The target is an endodeoxyribonuclease with the sequence: MILELKIETQLVNWNEIAKMCWSSDKNKYGRTKKRQQLFIKHEIRNQIDVENYFGANNTTVYYEWHTSTHLDLGNMTAGEKFLADSINELELWDDDRYIQEIKHKRVVDKENYVIVRIKGAKKK

The starting binder, a nanobody numbered sequentially rather than by an antibody scheme, is: QLQLVESGGGLVQAGGSLRLSCTASGSSGDMGWFRQGPGKEREFVAVIFPEDGETYYVDSVKGRFTISRDNAKNTLYLQMNSLKSEDTAVYYCAAVDERTFDFAYWGKGTRVTVSS

All structures and binding effects described here come from computation, not from measurement.

## Variant 1: E54->D

The model output for E54->D is essentially unaltered binding to the target. Both glutamate and the shorter aspartate form a salt bridge with target R35, which suggests that charge matters more than reach at this position. The starting sequence remains the working design.

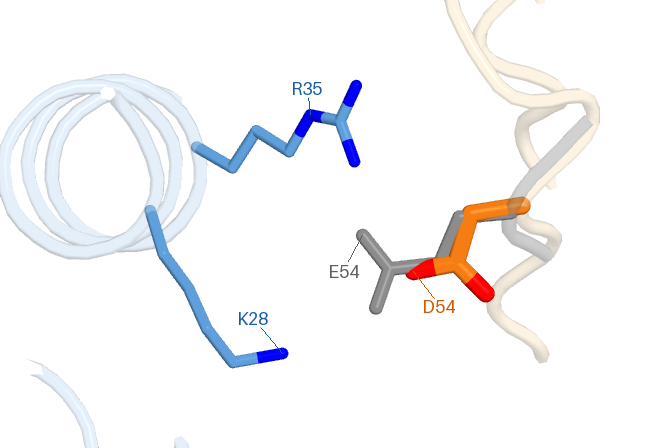
E54->D beside target K28 and R35, with the old side chain in gray, the new one in orange and target residues in blue. These views use one predicted model apiece and draw its polar contacts as dashes; the discussion ignores those that don't recur across predictions.

## Variant 2: F49->Y

What F49->Y produces is much weaker predicted binding. Binder F49 rests against R35, L38 and F39 on a target helix, whereas the tyrosine variant cannot be placed reliably. The added hydroxyl may find neither room nor a hydrogen-bond partner there. F49 stays.

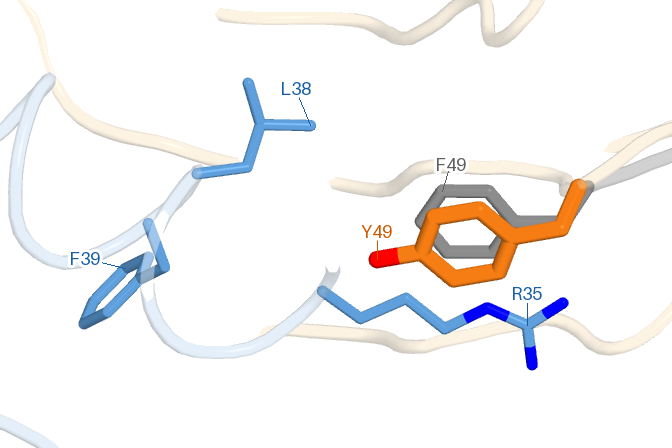
F49->Y with target R35, L38 and F39.

## Variant 3: E51->W/F103->I

E51->W/F103->I is predicted to be unfavorable for binding. Beforehand, binder E51 pairs with target R35 and binder F103 lies against target L38; afterwards, the binding mode is uncertain. Either the lost charge or the lost phenyl ring could be responsible, and neither swap is kept.

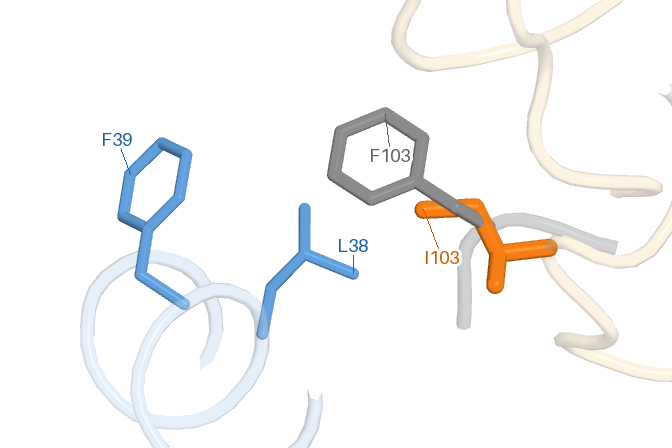
F103->I with target L38 and F39, the variant overlaid on the earlier design's pose.

## Variant 4: F101->G/D102->T

Computed affinity after F101->G/D102->T is improved. Glycine gives up the ring's packing against target K34 and L38 but preserves the backbone hydrogen bond to target K41. Threonine replaces a salt bridge to target R45 with a hydrogen bond, and also lies against K41 and R45. The gain could reflect this new packing or relief from bulk at position 101. Both swaps enter the working design.

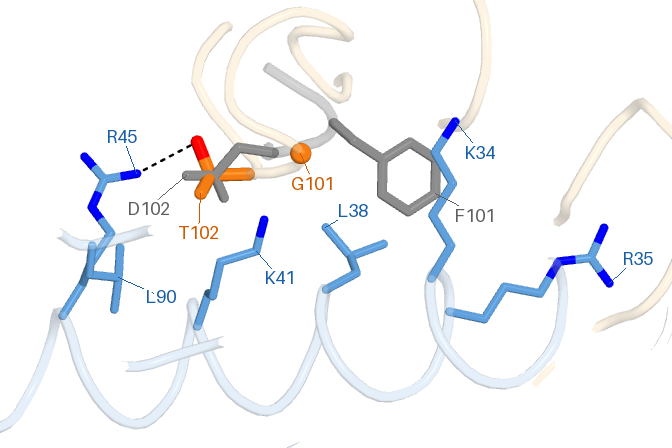
F101->G/D102->T among target K34, L38, K41 and R45.

## Variant 5: T102->E

For T102->E, the prediction is better binding. Glutamate restores a salt bridge to target R45 while retaining the packing against target K41 that threonine provides. Being one methylene longer than the original aspartate, it plausibly supplies charge and surface contact together. E102 is carried forward.

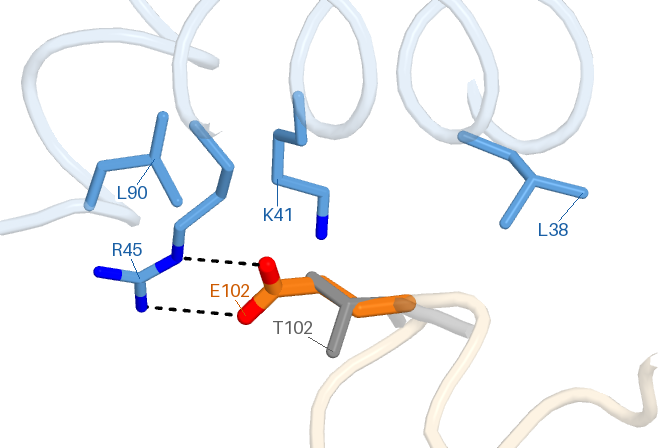
T102->E with target L38, K41, R45 and L90.

## Variant 6: E51->Q/E54->R

The model estimates that E51->Q/E54->R greatly diminishes binding. Binder E51 only grazes target R31 and R35, and Q51 has no lasting contact. Binder E54 pairs with R35, but the variant docks differently, with R54 forming a salt bridge to target E80 and leaning on target I102. Repulsion from the target's arginines may drive this shift. The working design is unchanged.

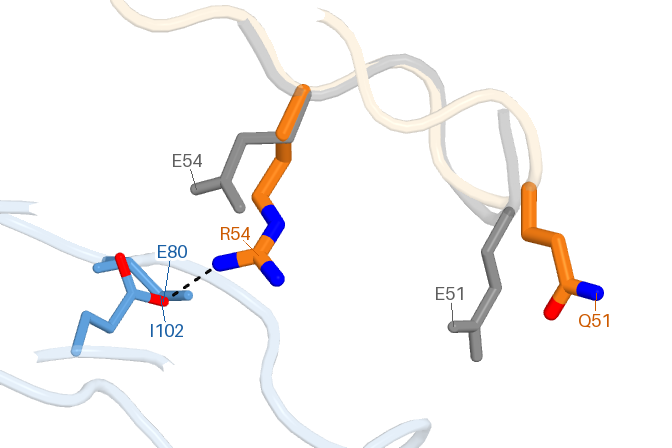
E51->Q/E54->R with target E80 and I102, the old binder overlaid on the new pose.

## Variant 7: E102->W/F103->S

For E102->W/F103->S, the model returns severely impaired binding. The swaps remove both the acid that engages target K41 and R45 and the ring that covers target L38. No dependable arrangement emerges for the variant, so the cost cannot be divided between them. Both are discarded.

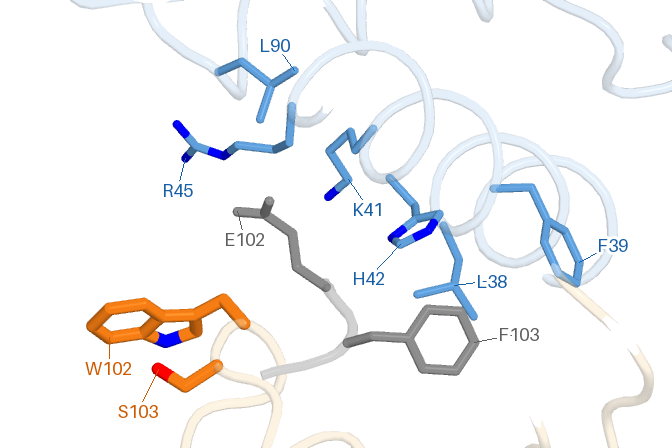
E102->W/F103->S near target L38, K41 and R45, superimposed on the earlier design's pose.

## Variant 8: F49->Y/E102->D

F49->Y/E102->D is expected to produce far weaker binding. The contacts of binder F49 with target R35 and L38, and of binder E102 with target K41 and R45, give way to a poorly defined complex. Since F49->Y is damaging alone, this result says little about the shorter acid. Neither swap is retained.

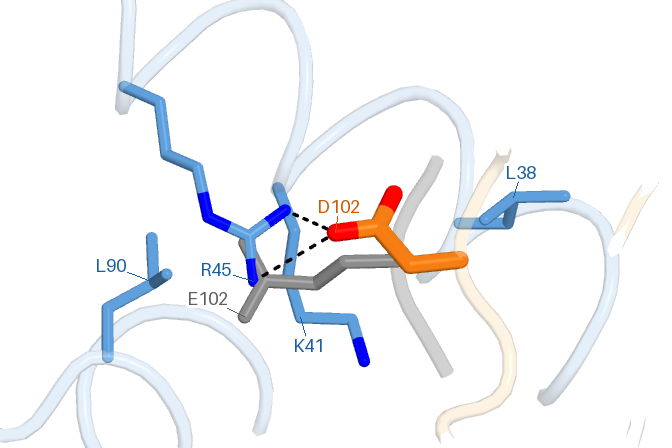
E102->D with target L38, K41, R45 and L90.

## Variant 9: V47->W/F49->E

V47->W/F49->E is modelled as strongly unfavorable for binding. Binder V47 touches target F39, and binder F49 touches target R35 and L38, but the variant has no trustworthy placement. Tryptophan may crowd this largely nonpolar patch, and glutamate may be costly to bury despite the nearby arginine. V47 and F49 remain.

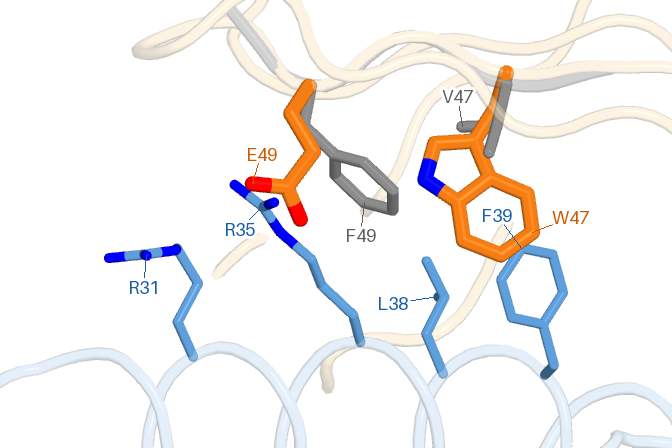
V47->W/F49->E with target R31, R35, L38 and F39, shown in the earlier design's pose.

## Variant 10: Y56->R/G101->N

Predicted affinity rises after Y56->R/G101->N. Binder position 56 stays peripheral, with tyrosine brushing target F39 and arginine brushing R35 and F39. Asparagine keeps the backbone hydrogen bond to target K41, adds a hydrogen bond to the backbone of target K34, and nestles against K34 and L38. These contacts point to N101 as the likelier contributor, although neither swap is tested alone. Both join the working design.

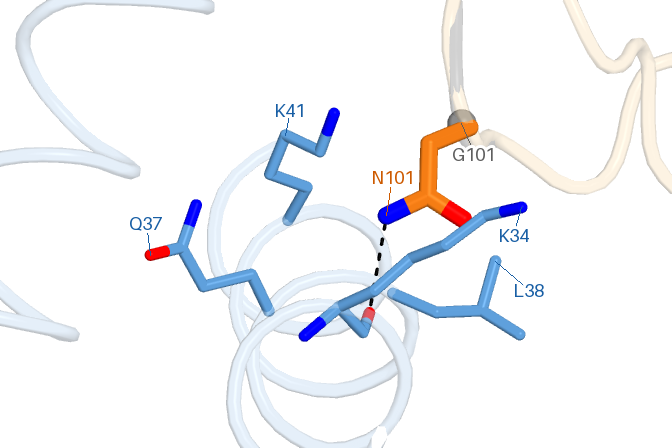
G101->N with target K34, Q37, L38 and K41.

## Variant 11: D52->Q/N101->Y

For D52->Q/N101->Y, the computed verdict is much worse binding. Binder D52 forms salt bridges with target R31 and R35, which neutral glutamine cannot reproduce, while tyrosine adds bulk where N101 fits against target K34 and L38. The variant's position is too uncertain to show its contacts, and it is set aside.

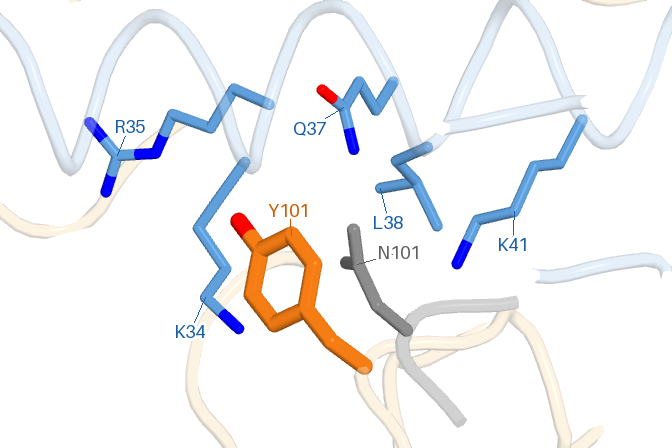
N101->Y with target K34, R35, Q37, L38 and K41.

## Variant 12: N101->Y/E102->F

By the model's estimate, N101->Y/E102->F diminishes binding. Tyrosine retains the packing on target K34 and L38 and the backbone bond to K41, but loses the hydrogen bond to the K34 backbone. Phenylalanine lies against target K41 and R45 without a salt bridge. Aromatic packing apparently fails to repay the lost polar interactions, so N101 and E102 stay.

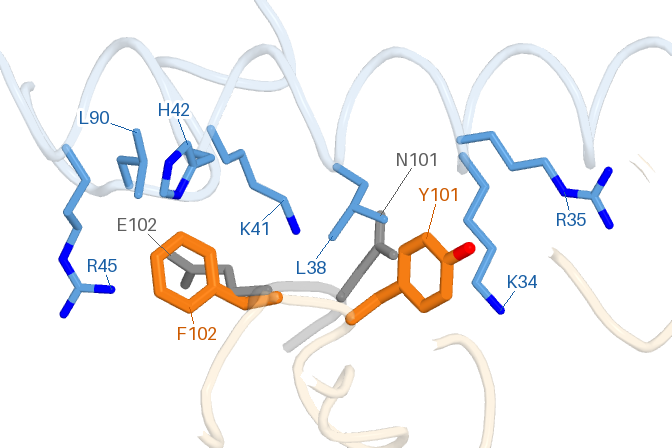
N101->Y/E102->F among target K34, L38, K41 and R45.

## Variant 13: S28->T

The model reports roughly unaltered binding for S28->T. Neither serine nor threonine makes persistent contact with the target, so the extra methyl group presumably has little to act on. The working design keeps S28.

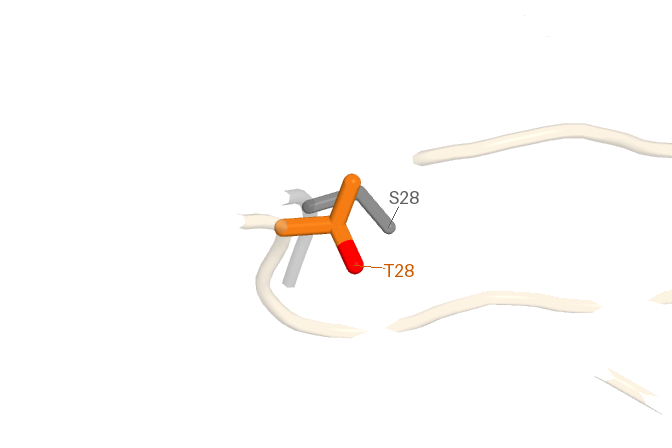
S28->T, with no target residue near enough to be drawn.

## Variant 14: D52->T/F103->L

What D52->T/F103->L yields is far weaker modelled binding. In the working design, D52 pairs with target R31 and R35, and F103 now spans target L38, F39 and H42. The variant finds no convincing fit. Threonine lacks the charge and leucine the broad flat face, and either loss could matter. Both swaps are dropped.

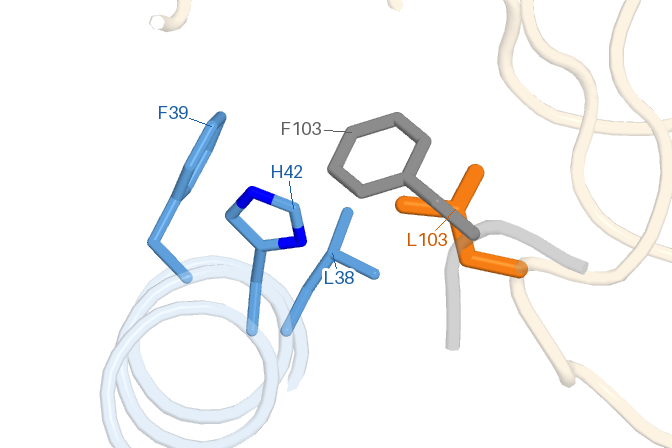
F103->L with target L38, F39 and H42, overlaid on the earlier design's pose.

## Variant 15: T100->V/E102->D

T100->V/E102->D is computed to be highly unfavorable for binding. Valine keeps the backbone hydrogen bond to target K41, and aspartate keeps the salt bridge to target R45 but no longer lies along K41. Elsewhere, binder N101 loses contact with target L38, while binder F49 gains contact with target F39. These modest changes do not fully explain so large a drop. T100 and E102 are retained.

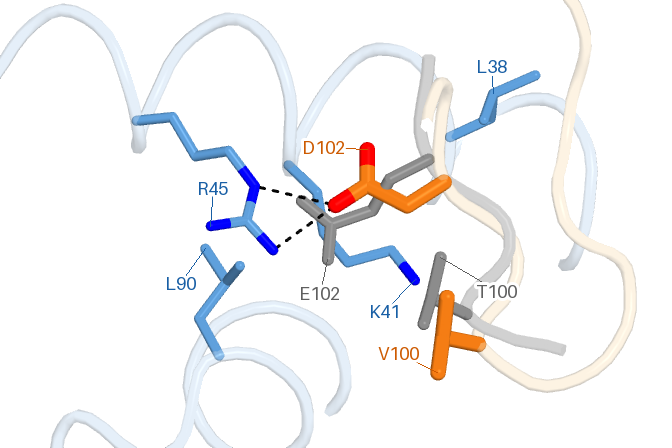
T100->V/E102->D with target L38, K41, R45 and L90.

## Variant 16: E98->D

Expected affinity after E98->D is about the same. The glutamate has no stable partner on the target, and the aspartate merely skims target K34, consistent with a position at the rim of the interface. E98 stays.

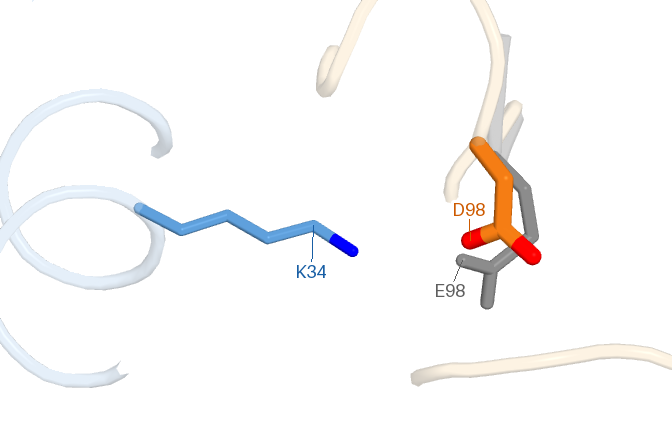
E98->D beside target K34.

## Variant 17: E54->R

For E54->R, the model's call is far worse binding. The acid that pairs with target R35 becomes a like charge, and the binder can no longer be positioned with confidence. Because aspartate is tolerated here, charge reversal is the probable cause, and it could also account for variant 6. The swap is rejected.

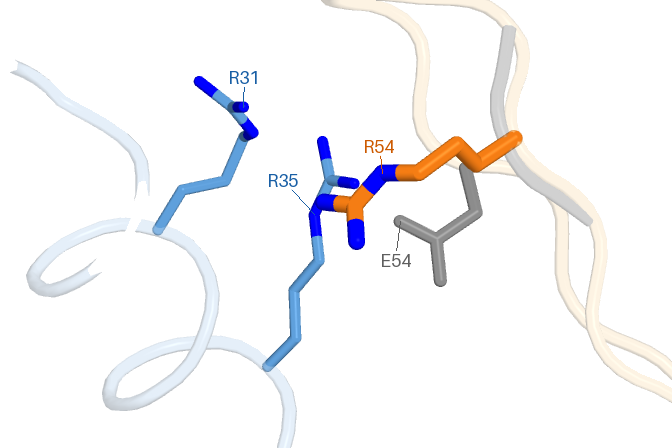
E54->R with target R31 and R35, superimposed on the earlier design's pose.

## What the target favors

The best design overall is variant 10, which differs from the start by Y56->R/F101->N/D102->E. It is predicted to bind far better than the start, and its interface is modelled with confidence.

Its sequence is: QLQLVESGGGLVQAGGSLRLSCTASGSSGDMGWFRQGPGKEREFVAVIFPEDGETRYVDSVKGRFTISRDNAKNTLYLQMNSLKSEDTAVYYCAAVDERTNEFAYWGKGTRVTVSS

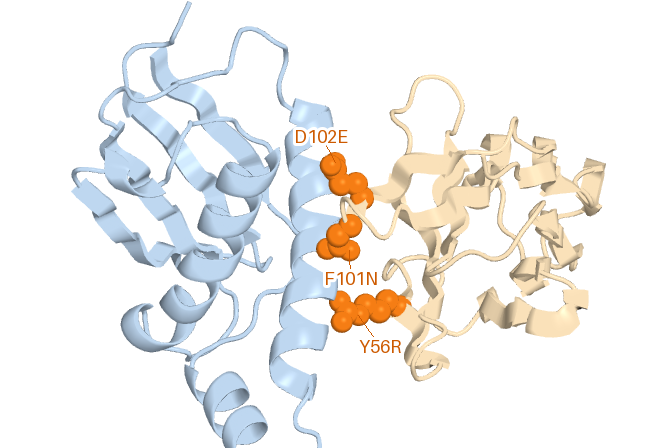
The whole final complex, with the target in pale blue, the binder in pale orange and side chains that differ from the start as orange spheres.

The predictions favor a binder that covers the target's helical patch of L38, F39 and H42 with nonpolar side chains and meets the flanking arginines with acids. Binder F34, F44, V47, V96, F103 and W106 supply the cover, with F49 alongside against target R35. At one end, binder D52 pairs with target R31 and R35, and either acid at position 54 pairs with R35. At the other, the long acid E102 reaches target R45 while packing against K41. The binder backbone at positions 100 and 101 also holds K41, and a compact, polar asparagine appears to suit 101.

The predictions most clearly disfavor tyrosine at binder position 49 and arginine at 54, each tested alone. Paired swaps also argue, less directly, against neutralizing D52, shrinking F103, shortening E102 or placing aromatic rings at 101 and 102. Conservative swaps at positions 28 and 98 make little predicted difference.